Designing a nanobody against a ribonuclease P protein

The target is the ribonuclease P protein component from Chloroflexota.

Target sequence: MSPIRIKKENRLRKTKEFSLVYSKGDSWVNELLVLKAMPNGIQGVTRFGFSVGKRAGNAVVRNTIKRRTREAVRHIPIVDGWDLVFIAKSRANKAKYNQLLSSVHNLLEKASLLNTGTTSQE

Starting nanobody, numbered sequentially along the chain: QVQLVESGGGLVQAGDSLTLSCAASGRTFSRPVMGWFRQHPGKEREFVASIYIKWDTPYYADSVKGRFTISRDDVKNMVYLQMNSLKPEDTAVYYCAADIKRYDYNDAEAYDYWGQGTQVTVSS

None of these nanobodies has been made or assayed; the structures and binding effects are all predictions.

Computationally, the binder carrying Arg102 to Tyr in CDR3 binds less well than the starting design. The arginine only grazes target Ser112, Leu114 and Thr116, whereas the tyrosine settles against Ser112. Closer packing evidently isn't enough, and the arginine's charge or reach may matter more than its light contacts suggest. The starting design remains the current lead.

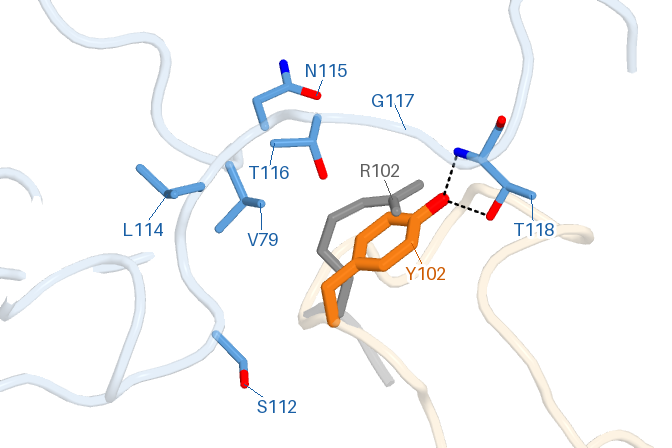
Binder Arg102 to Tyr, with the old side chain gray, the new one orange and target residues, including Ser112, Leu114 and Thr116, blue. In every panel, a dashed line is a polar contact in that particular model; only those that persist from model to model count as bonds in the text.

Owing to Trp55 to Tyr and Tyr59 to Thr in CDR2, together with Arg102 to Met and Tyr105 to Gly in CDR3, the modelled complex weakens greatly. The binder can no longer be placed reliably. In the current lead, Trp55 and Tyr59 both lie against target Pro39, and binder Tyr105 reaches target Gln43 and Gly44. Shrinking three aromatic side chains probably removes too much of the interface, though no single change can be blamed.

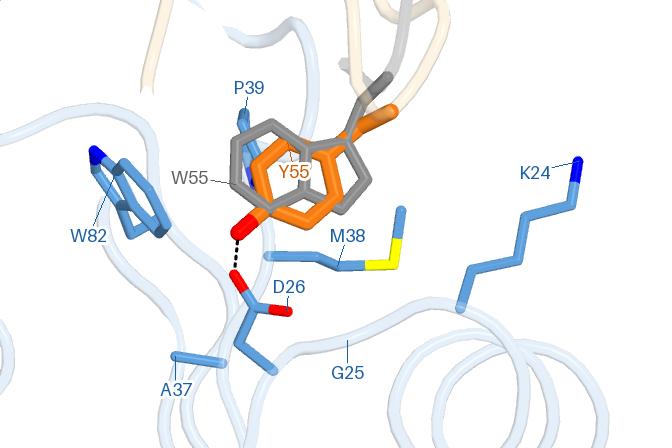
Binder Trp55 to Tyr beside target Lys24, Asp26, Met38, Pro39 and Trp82.

Following Lys54 to Met in CDR2, the binder is predicted to hold the target more weakly. The lysine forms a salt bridge with target Asp26, while methionine, similar in length but uncharged, finds no lasting partner. The charge seems to be what counts here, and Lys54 stays.

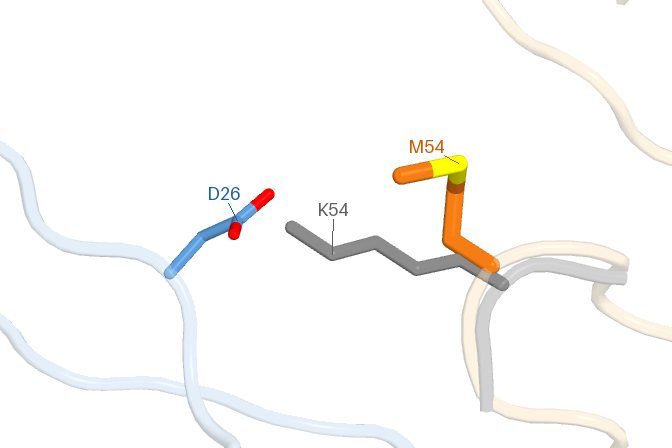
Binder Lys54 to Met beside target Asp26.

Tyr52 to Phe in the binder's CDR2 strengthens predicted binding. Either ring rests against target Pro39 and Trp82, so removing the hydroxyl may simply suit these largely nonpolar neighbours. The contacts don't establish that: none is gained, and binder Tyr105 even loses its packing against target Gln43. This design becomes the current lead.

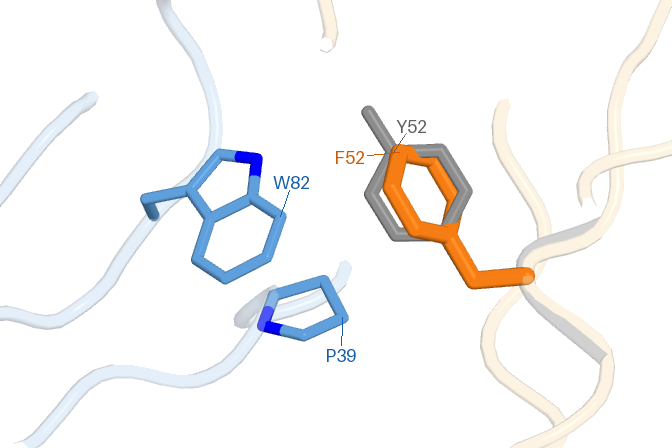
Binder Tyr52 to Phe beside target Pro39 and Trp82.

In the presence of Thr57 to Val in CDR2, computed binding appears essentially unaffected. Valine has nearly the shape of threonine, with a methyl in place of the hydroxyl, and both lean on target Pro39. That contact seems indifferent to the hydroxyl, and the change isn't kept.

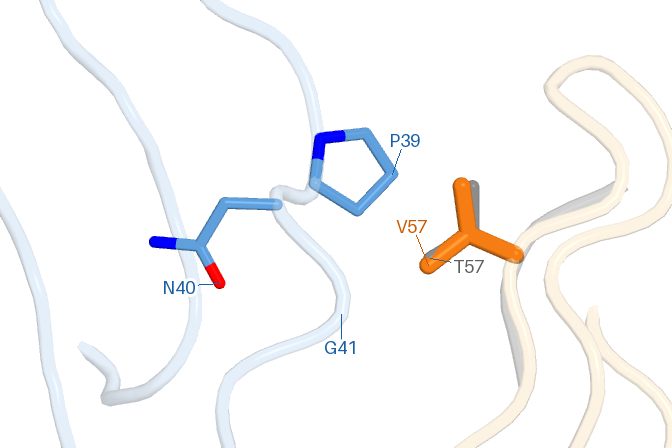
Binder Thr57 to Val beside target Pro39, Asn40 and Gly41.

Computationally, the binder carrying Pro32 to Tyr in CDR1, Thr57 to Val in CDR2, and Asp104 to Tyr and Asp107 to Arg in CDR3 compares favorably with the current lead. Where Asp104 merely brushes target Val79 and Asn115, the tyrosine lies against Val79 and hydrogen bonds to Asn115 and the Thr116 backbone. Binder Val57 meets target Asn40 as well as Pro39, Arg107 comes just within reach of the target loop around Gly117, and position 32 still has no stable contact.

Elsewhere, binder Arg102 gains a salt bridge to target Asp26, and binder Tyr105 engages target Gln43 and Gly44, while binder Arg31, Tyr59 and Tyr103 give up some contact. Tyr104 is a tempting explanation, since it offers both a ring for packing and a hydroxyl for polar partners, but its effect isn't isolated. All four changes go into the current lead.

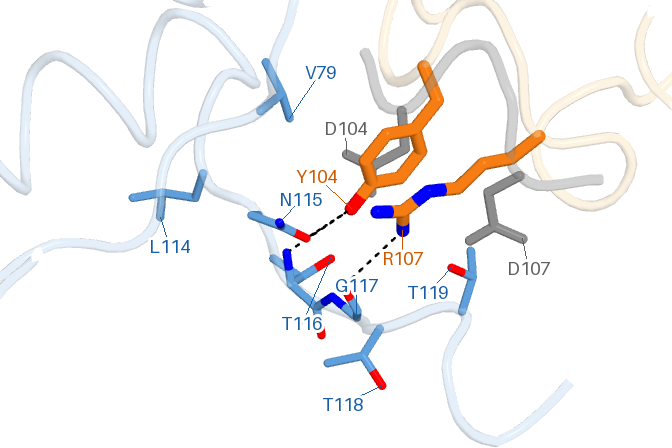
Binder Asp104 to Tyr and Asp107 to Arg beside target Val79 and Leu114 through Thr119.

Owing to Trp55 to Met, Val57 to Gln and Pro58 to Thr in CDR2, plus Arg102 to Val, the predicted complex weakens sharply, and no dependable binding mode emerges. The changes remove the indole that spans target Lys24, Met38 and Trp82, the valine beside target Pro39, and the arginine paired with target Asp26. Losing the proline might also loosen the binder's backbone. These effects can't be separated, and the design is dropped.

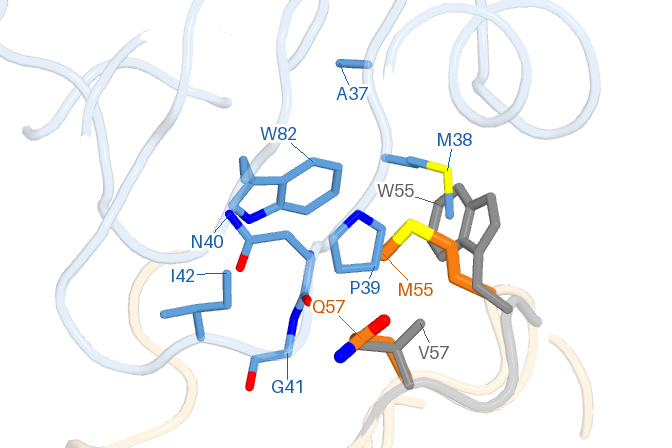
Binder Trp55 to Met and Val57 to Gln, laid onto the earlier design's pose, beside target Met38, Pro39, Asn40 and Trp82.

Following Phe52 to Ser, Tyr59 to Leu and Tyr104 to His, the binder is expected to bind far more weakly. Ser52 hardly reaches target Pro39 and loses Trp82. Leu59 still lies along the target's Gly41 to Gln43 loop, but cannot make the tyrosine's hydrogen bonds to the backbone. His104 keeps target Val79 without the bonds to Asn115 and Thr116, and binder Tyr105 loses its hydrogen bonds too. The cost probably reflects both lost ring surface and lost polar anchoring, so the current lead stands.

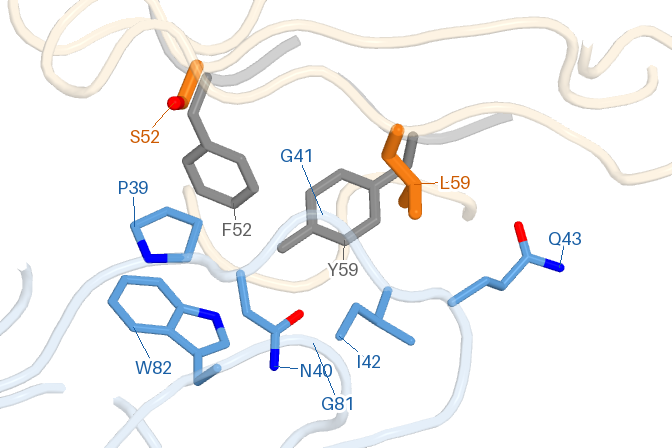
Binder Tyr59 to Leu and Phe52 to Ser beside target Pro39 through Gln43, Gly81 and Trp82.

Glu109 to Asp in the binder's CDR3 leaves predicted binding about as it is. The glutamate has no persistent contact, and the aspartate only skims target Thr119 and Ser120. That fits a conservative change at the rim of the interface, and it isn't adopted.

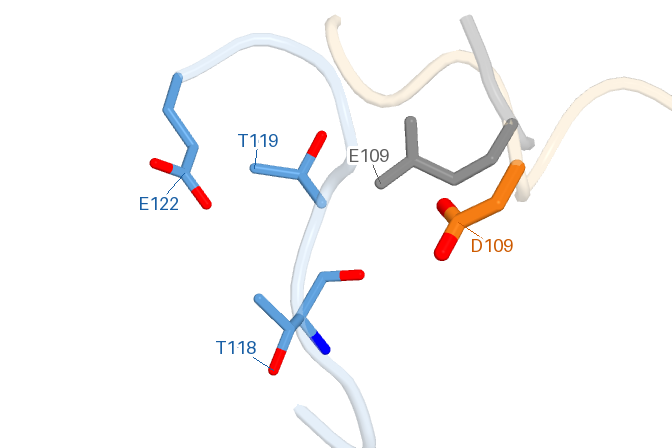
Binder Glu109 to Asp near target Thr118, Thr119 and Glu122.

In the presence of Phe52 to Asn and Val57 to Ile in CDR2, with Tyr103 to Arg and Asn106 to Pro in CDR3, modelled binding appears greatly diminished. The binder's position becomes too uncertain to read new contacts. A small polar amide is plausibly a poor substitute for the ring against target Pro39 and Trp82. However, the tyrosine against target Ser112 is gone as well, and proline could distort CDR3. None of these changes is kept.

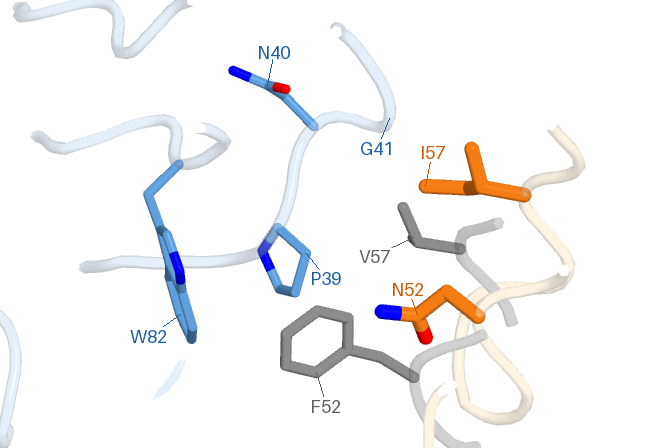
Binder Val57 to Ile and Phe52 to Asn beside target Pro39, Asn40, Gly41 and Trp82.

Computationally, the binder carrying Val57 to Tyr, Tyr105 to Ile, Arg107 to Tyr and Glu109 to Asn binds much less well than the current lead, with no convincing placement on the target. Isoleucine cannot supply the hydrogen bonds that Tyr105 makes to target Asp80 and the Gly44 backbone, and a tyrosine at 57 may crowd target Pro39 and Asn40. Binder positions 107 and 109 have little contact to lose, although that doesn't clear them.

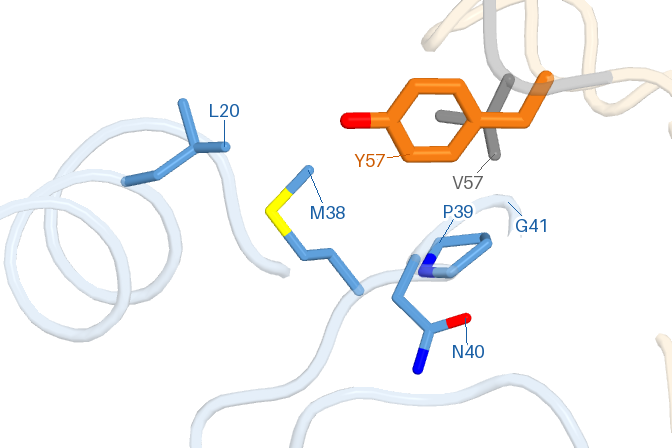
Binder Val57 to Tyr beside target Leu20 and Met38 through Gly41.

With Phe29 to Ser in CDR1 and Lys101 to Asn, Tyr103 to Ala and Glu109 to Asp in CDR3, the predicted complex stays about as strong as before. Whereas Tyr103 rests on target Ser112, the alanine sits against target Val79 and Trp82, and its backbone hydrogen bonds to Trp82. Binder Asp109 and Arg31 also gain contacts, but the Arg102 salt bridge and the Tyr105 bond to target Asp80 disappear. Gains and losses may cancel, and the current lead is unchanged.

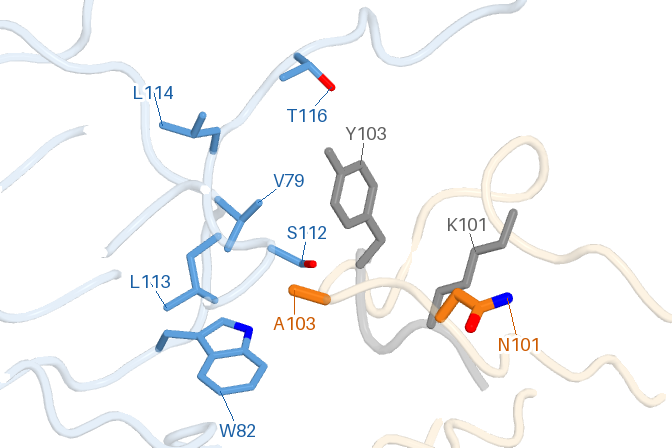
Binder Tyr103 to Ala and Lys101 to Asn beside target Val79, Trp82 and Ser112.

Following Tyr59 to Arg alone, the binder is predicted to bind much more weakly. The tyrosine fits among target Pro39, Gly41, Ile42 and Gly81, hydrogen bonding to the backbone of Asn40, Gly41 and Gly81. Arginine preserves the bonds to Asn40 and Gly81 but packs only against target Gln43, and binder Trp55, Val57 and Arg102 lose contacts as well. Glycines leave the backbone exposed, and a flat ring with a hydroxyl seems to suit that surface better than a flexible charged chain. Tyr59 stays.

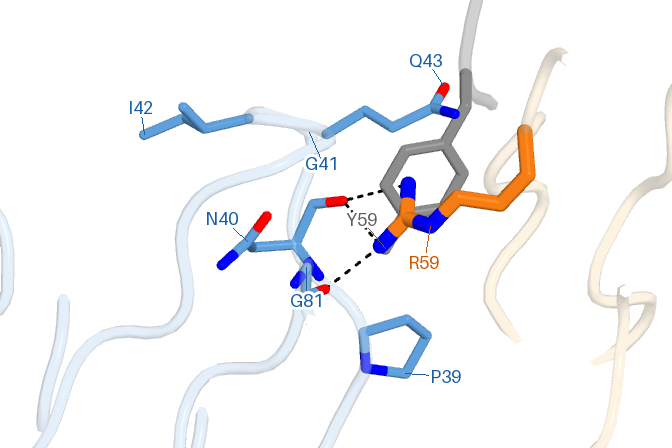
Binder Tyr59 to Arg beside target Pro39 through Gln43 and Gly81.

Combining Ile53 to Trp in the binder's CDR2 with Asp99 to Asn, Lys101 to Asn and Tyr103 to Ala in CDR3 leaves computed binding much as it is. Positions 53 and 99 have no settled contact before or after, and 101 remains at the fringe of target Ser112. Position 103 trades target Ser112 for Val79, again suggesting that its ring is dispensable. The current lead is retained.

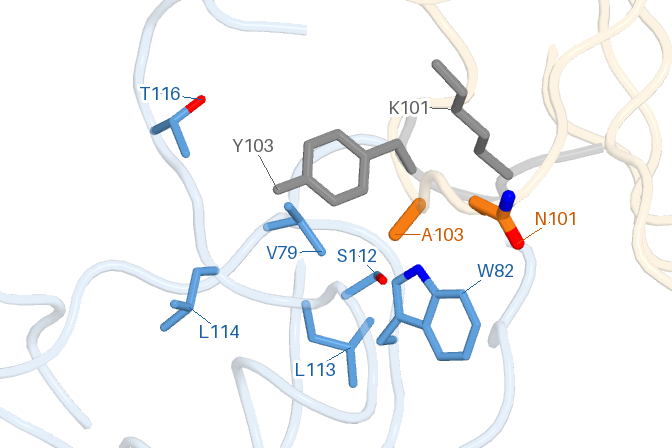
Binder Tyr103 to Ala and Lys101 to Asn near target Val79, Trp82 and Ser112 through Leu114.

In the presence of Phe52 to Tyr, Lys101 to Arg and Tyr105 to Arg, predicted binding appears largely unaffected. Arg105 replaces the tyrosine's contacts with a salt bridge to target Asp80 and hydrogen bonds to Gln43 and the Asp80 backbone. Binder Tyr52 adds a hydrogen bond to target Trp82, and the backbone of binder Arg101 bonds to target Ser112. Arginine thus looks workable at 105, at least in this company, but the new bonds bring no net advantage and the design isn't adopted.

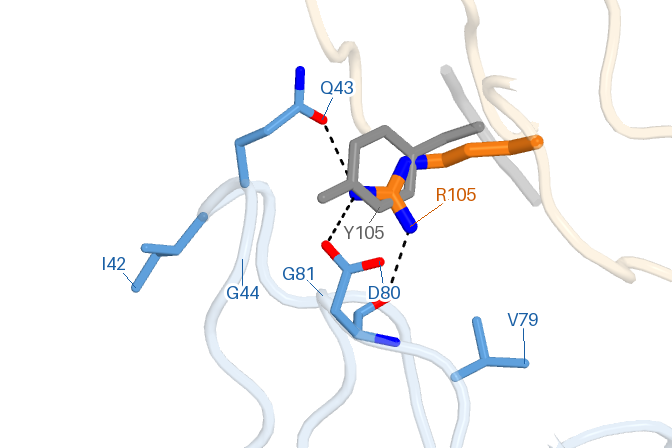
Binder Tyr105 to Arg beside target Gln43, Gly44 and Asp80.

Owing to Tyr105 to Thr, the modelled complex weakens severely. Threonine holds none of the tyrosine's contacts with target Gln43, Gly44 and Asp80, and neighbouring binder Tyr104 slips from target Val79 and Thr116. Set beside the arginine result, this suggests that position 105 needs length as well as a polar tip. Tyr105 stays.

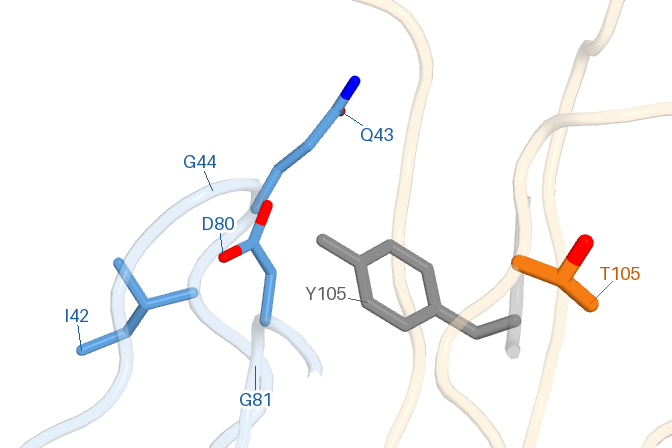
Binder Tyr105 to Thr beside target Gln43, Gly44 and Asp80.

Following Trp55 to Ser, the binder is expected to bind far more weakly, and it finds no well-defined position on the target. The tryptophan covers target Lys24, Asp26, Met38, Pro39 and Trp82 and hydrogen bonds to the Lys24 backbone. Serine is much too small to span that surface. As this is the only change, it argues that Trp55 is an anchor, and the current lead keeps it.

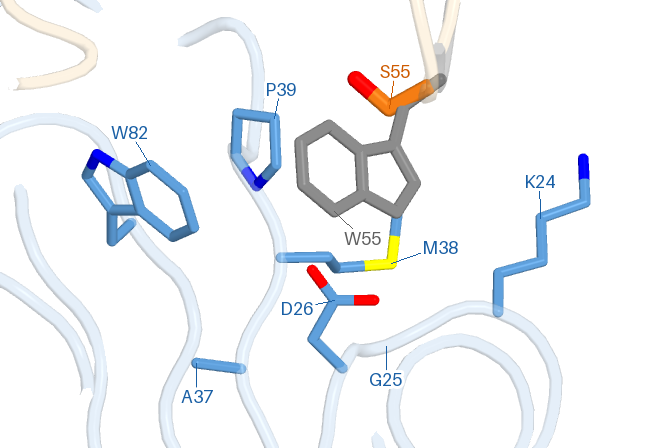
Binder Trp55 to Ser, laid onto the earlier design's pose, beside target Lys24, Asp26, Met38, Pro39 and Trp82.

Combining Asp99 to Asn, Tyr103 to Ala and Glu109 to Asp in the binder's CDR3 strengthens predicted binding. Position 103 leaves target Ser112 for Val79 and Trp82, the small side chain perhaps allowing the backbone hydrogen bond it now makes to Trp82. Binder Arg107 gains a bond to the backbone of target Thr118, while binder Arg102 loses its salt bridge. Asn99 has no stable contact, and Asp109 only brushes target Thr119. All three changes have appeared in neutral designs, so the credit belongs to the combination. Both earlier Ala103 designs also carry Asn101, which might mask a benefit, but nothing isolates that. This design becomes the current lead.

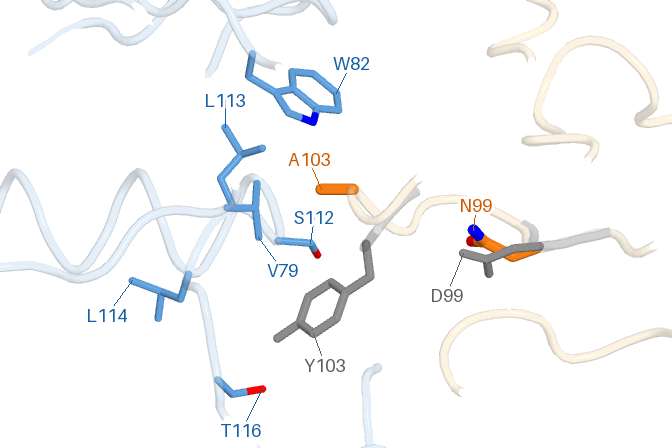
Binder Tyr103 to Ala and Asp99 to Asn, with target Val79, Trp82 and Ser112.

That design is the best of the run, with a confidently modelled interface and far better predicted binding than the start. It carries Pro32 to Tyr, Tyr52 to Phe, Thr57 to Val, Asp99 to Asn, Tyr103 to Ala, Asp104 to Tyr, Asp107 to Arg and Glu109 to Asp.

Final sequence: QVQLVESGGGLVQAGDSLTLSCAASGRTFSRYVMGWFRQHPGKEREFVASIFIKWDVPYYADSVKGRFTISRDDVKNMVYLQMNSLKPEDTAVYYCAANIKRAYYNRADAYDYWGQGTQVTVSS

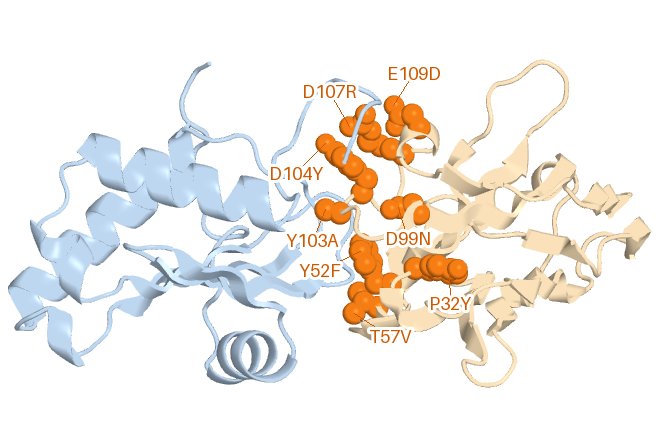
The whole final complex, with the target pale blue, the binder pale orange and the side chains that differ from the start as orange spheres.

Against this target, the predictions favor an aromatic CDR2 gathered around target Pro39 and Trp82. That means tryptophan at binder position 55 for broad coverage, tyrosine at 59 for packing and backbone hydrogen bonds, and a ring at 52, preferably phenylalanine. Lysine at 54 supplies a positive charge for target Asp26, and either valine or threonine serves at 57.

In CDR3, they favor a long side chain with a polar tip at 105, tyrosine or possibly arginine, to reach target Gln43 and Asp80. Alanine at 103, tyrosine at 104 and arginine at 107 extend the interface over target Val79, Trp82 and the Asn115 to Thr118 loop, though their support comes only from combined changes. The things to avoid are shrinking 55 or 105, replacing the tyrosine at 59, removing the charge at 54, putting tyrosine at 102 and, probably, placing a small polar residue at 52.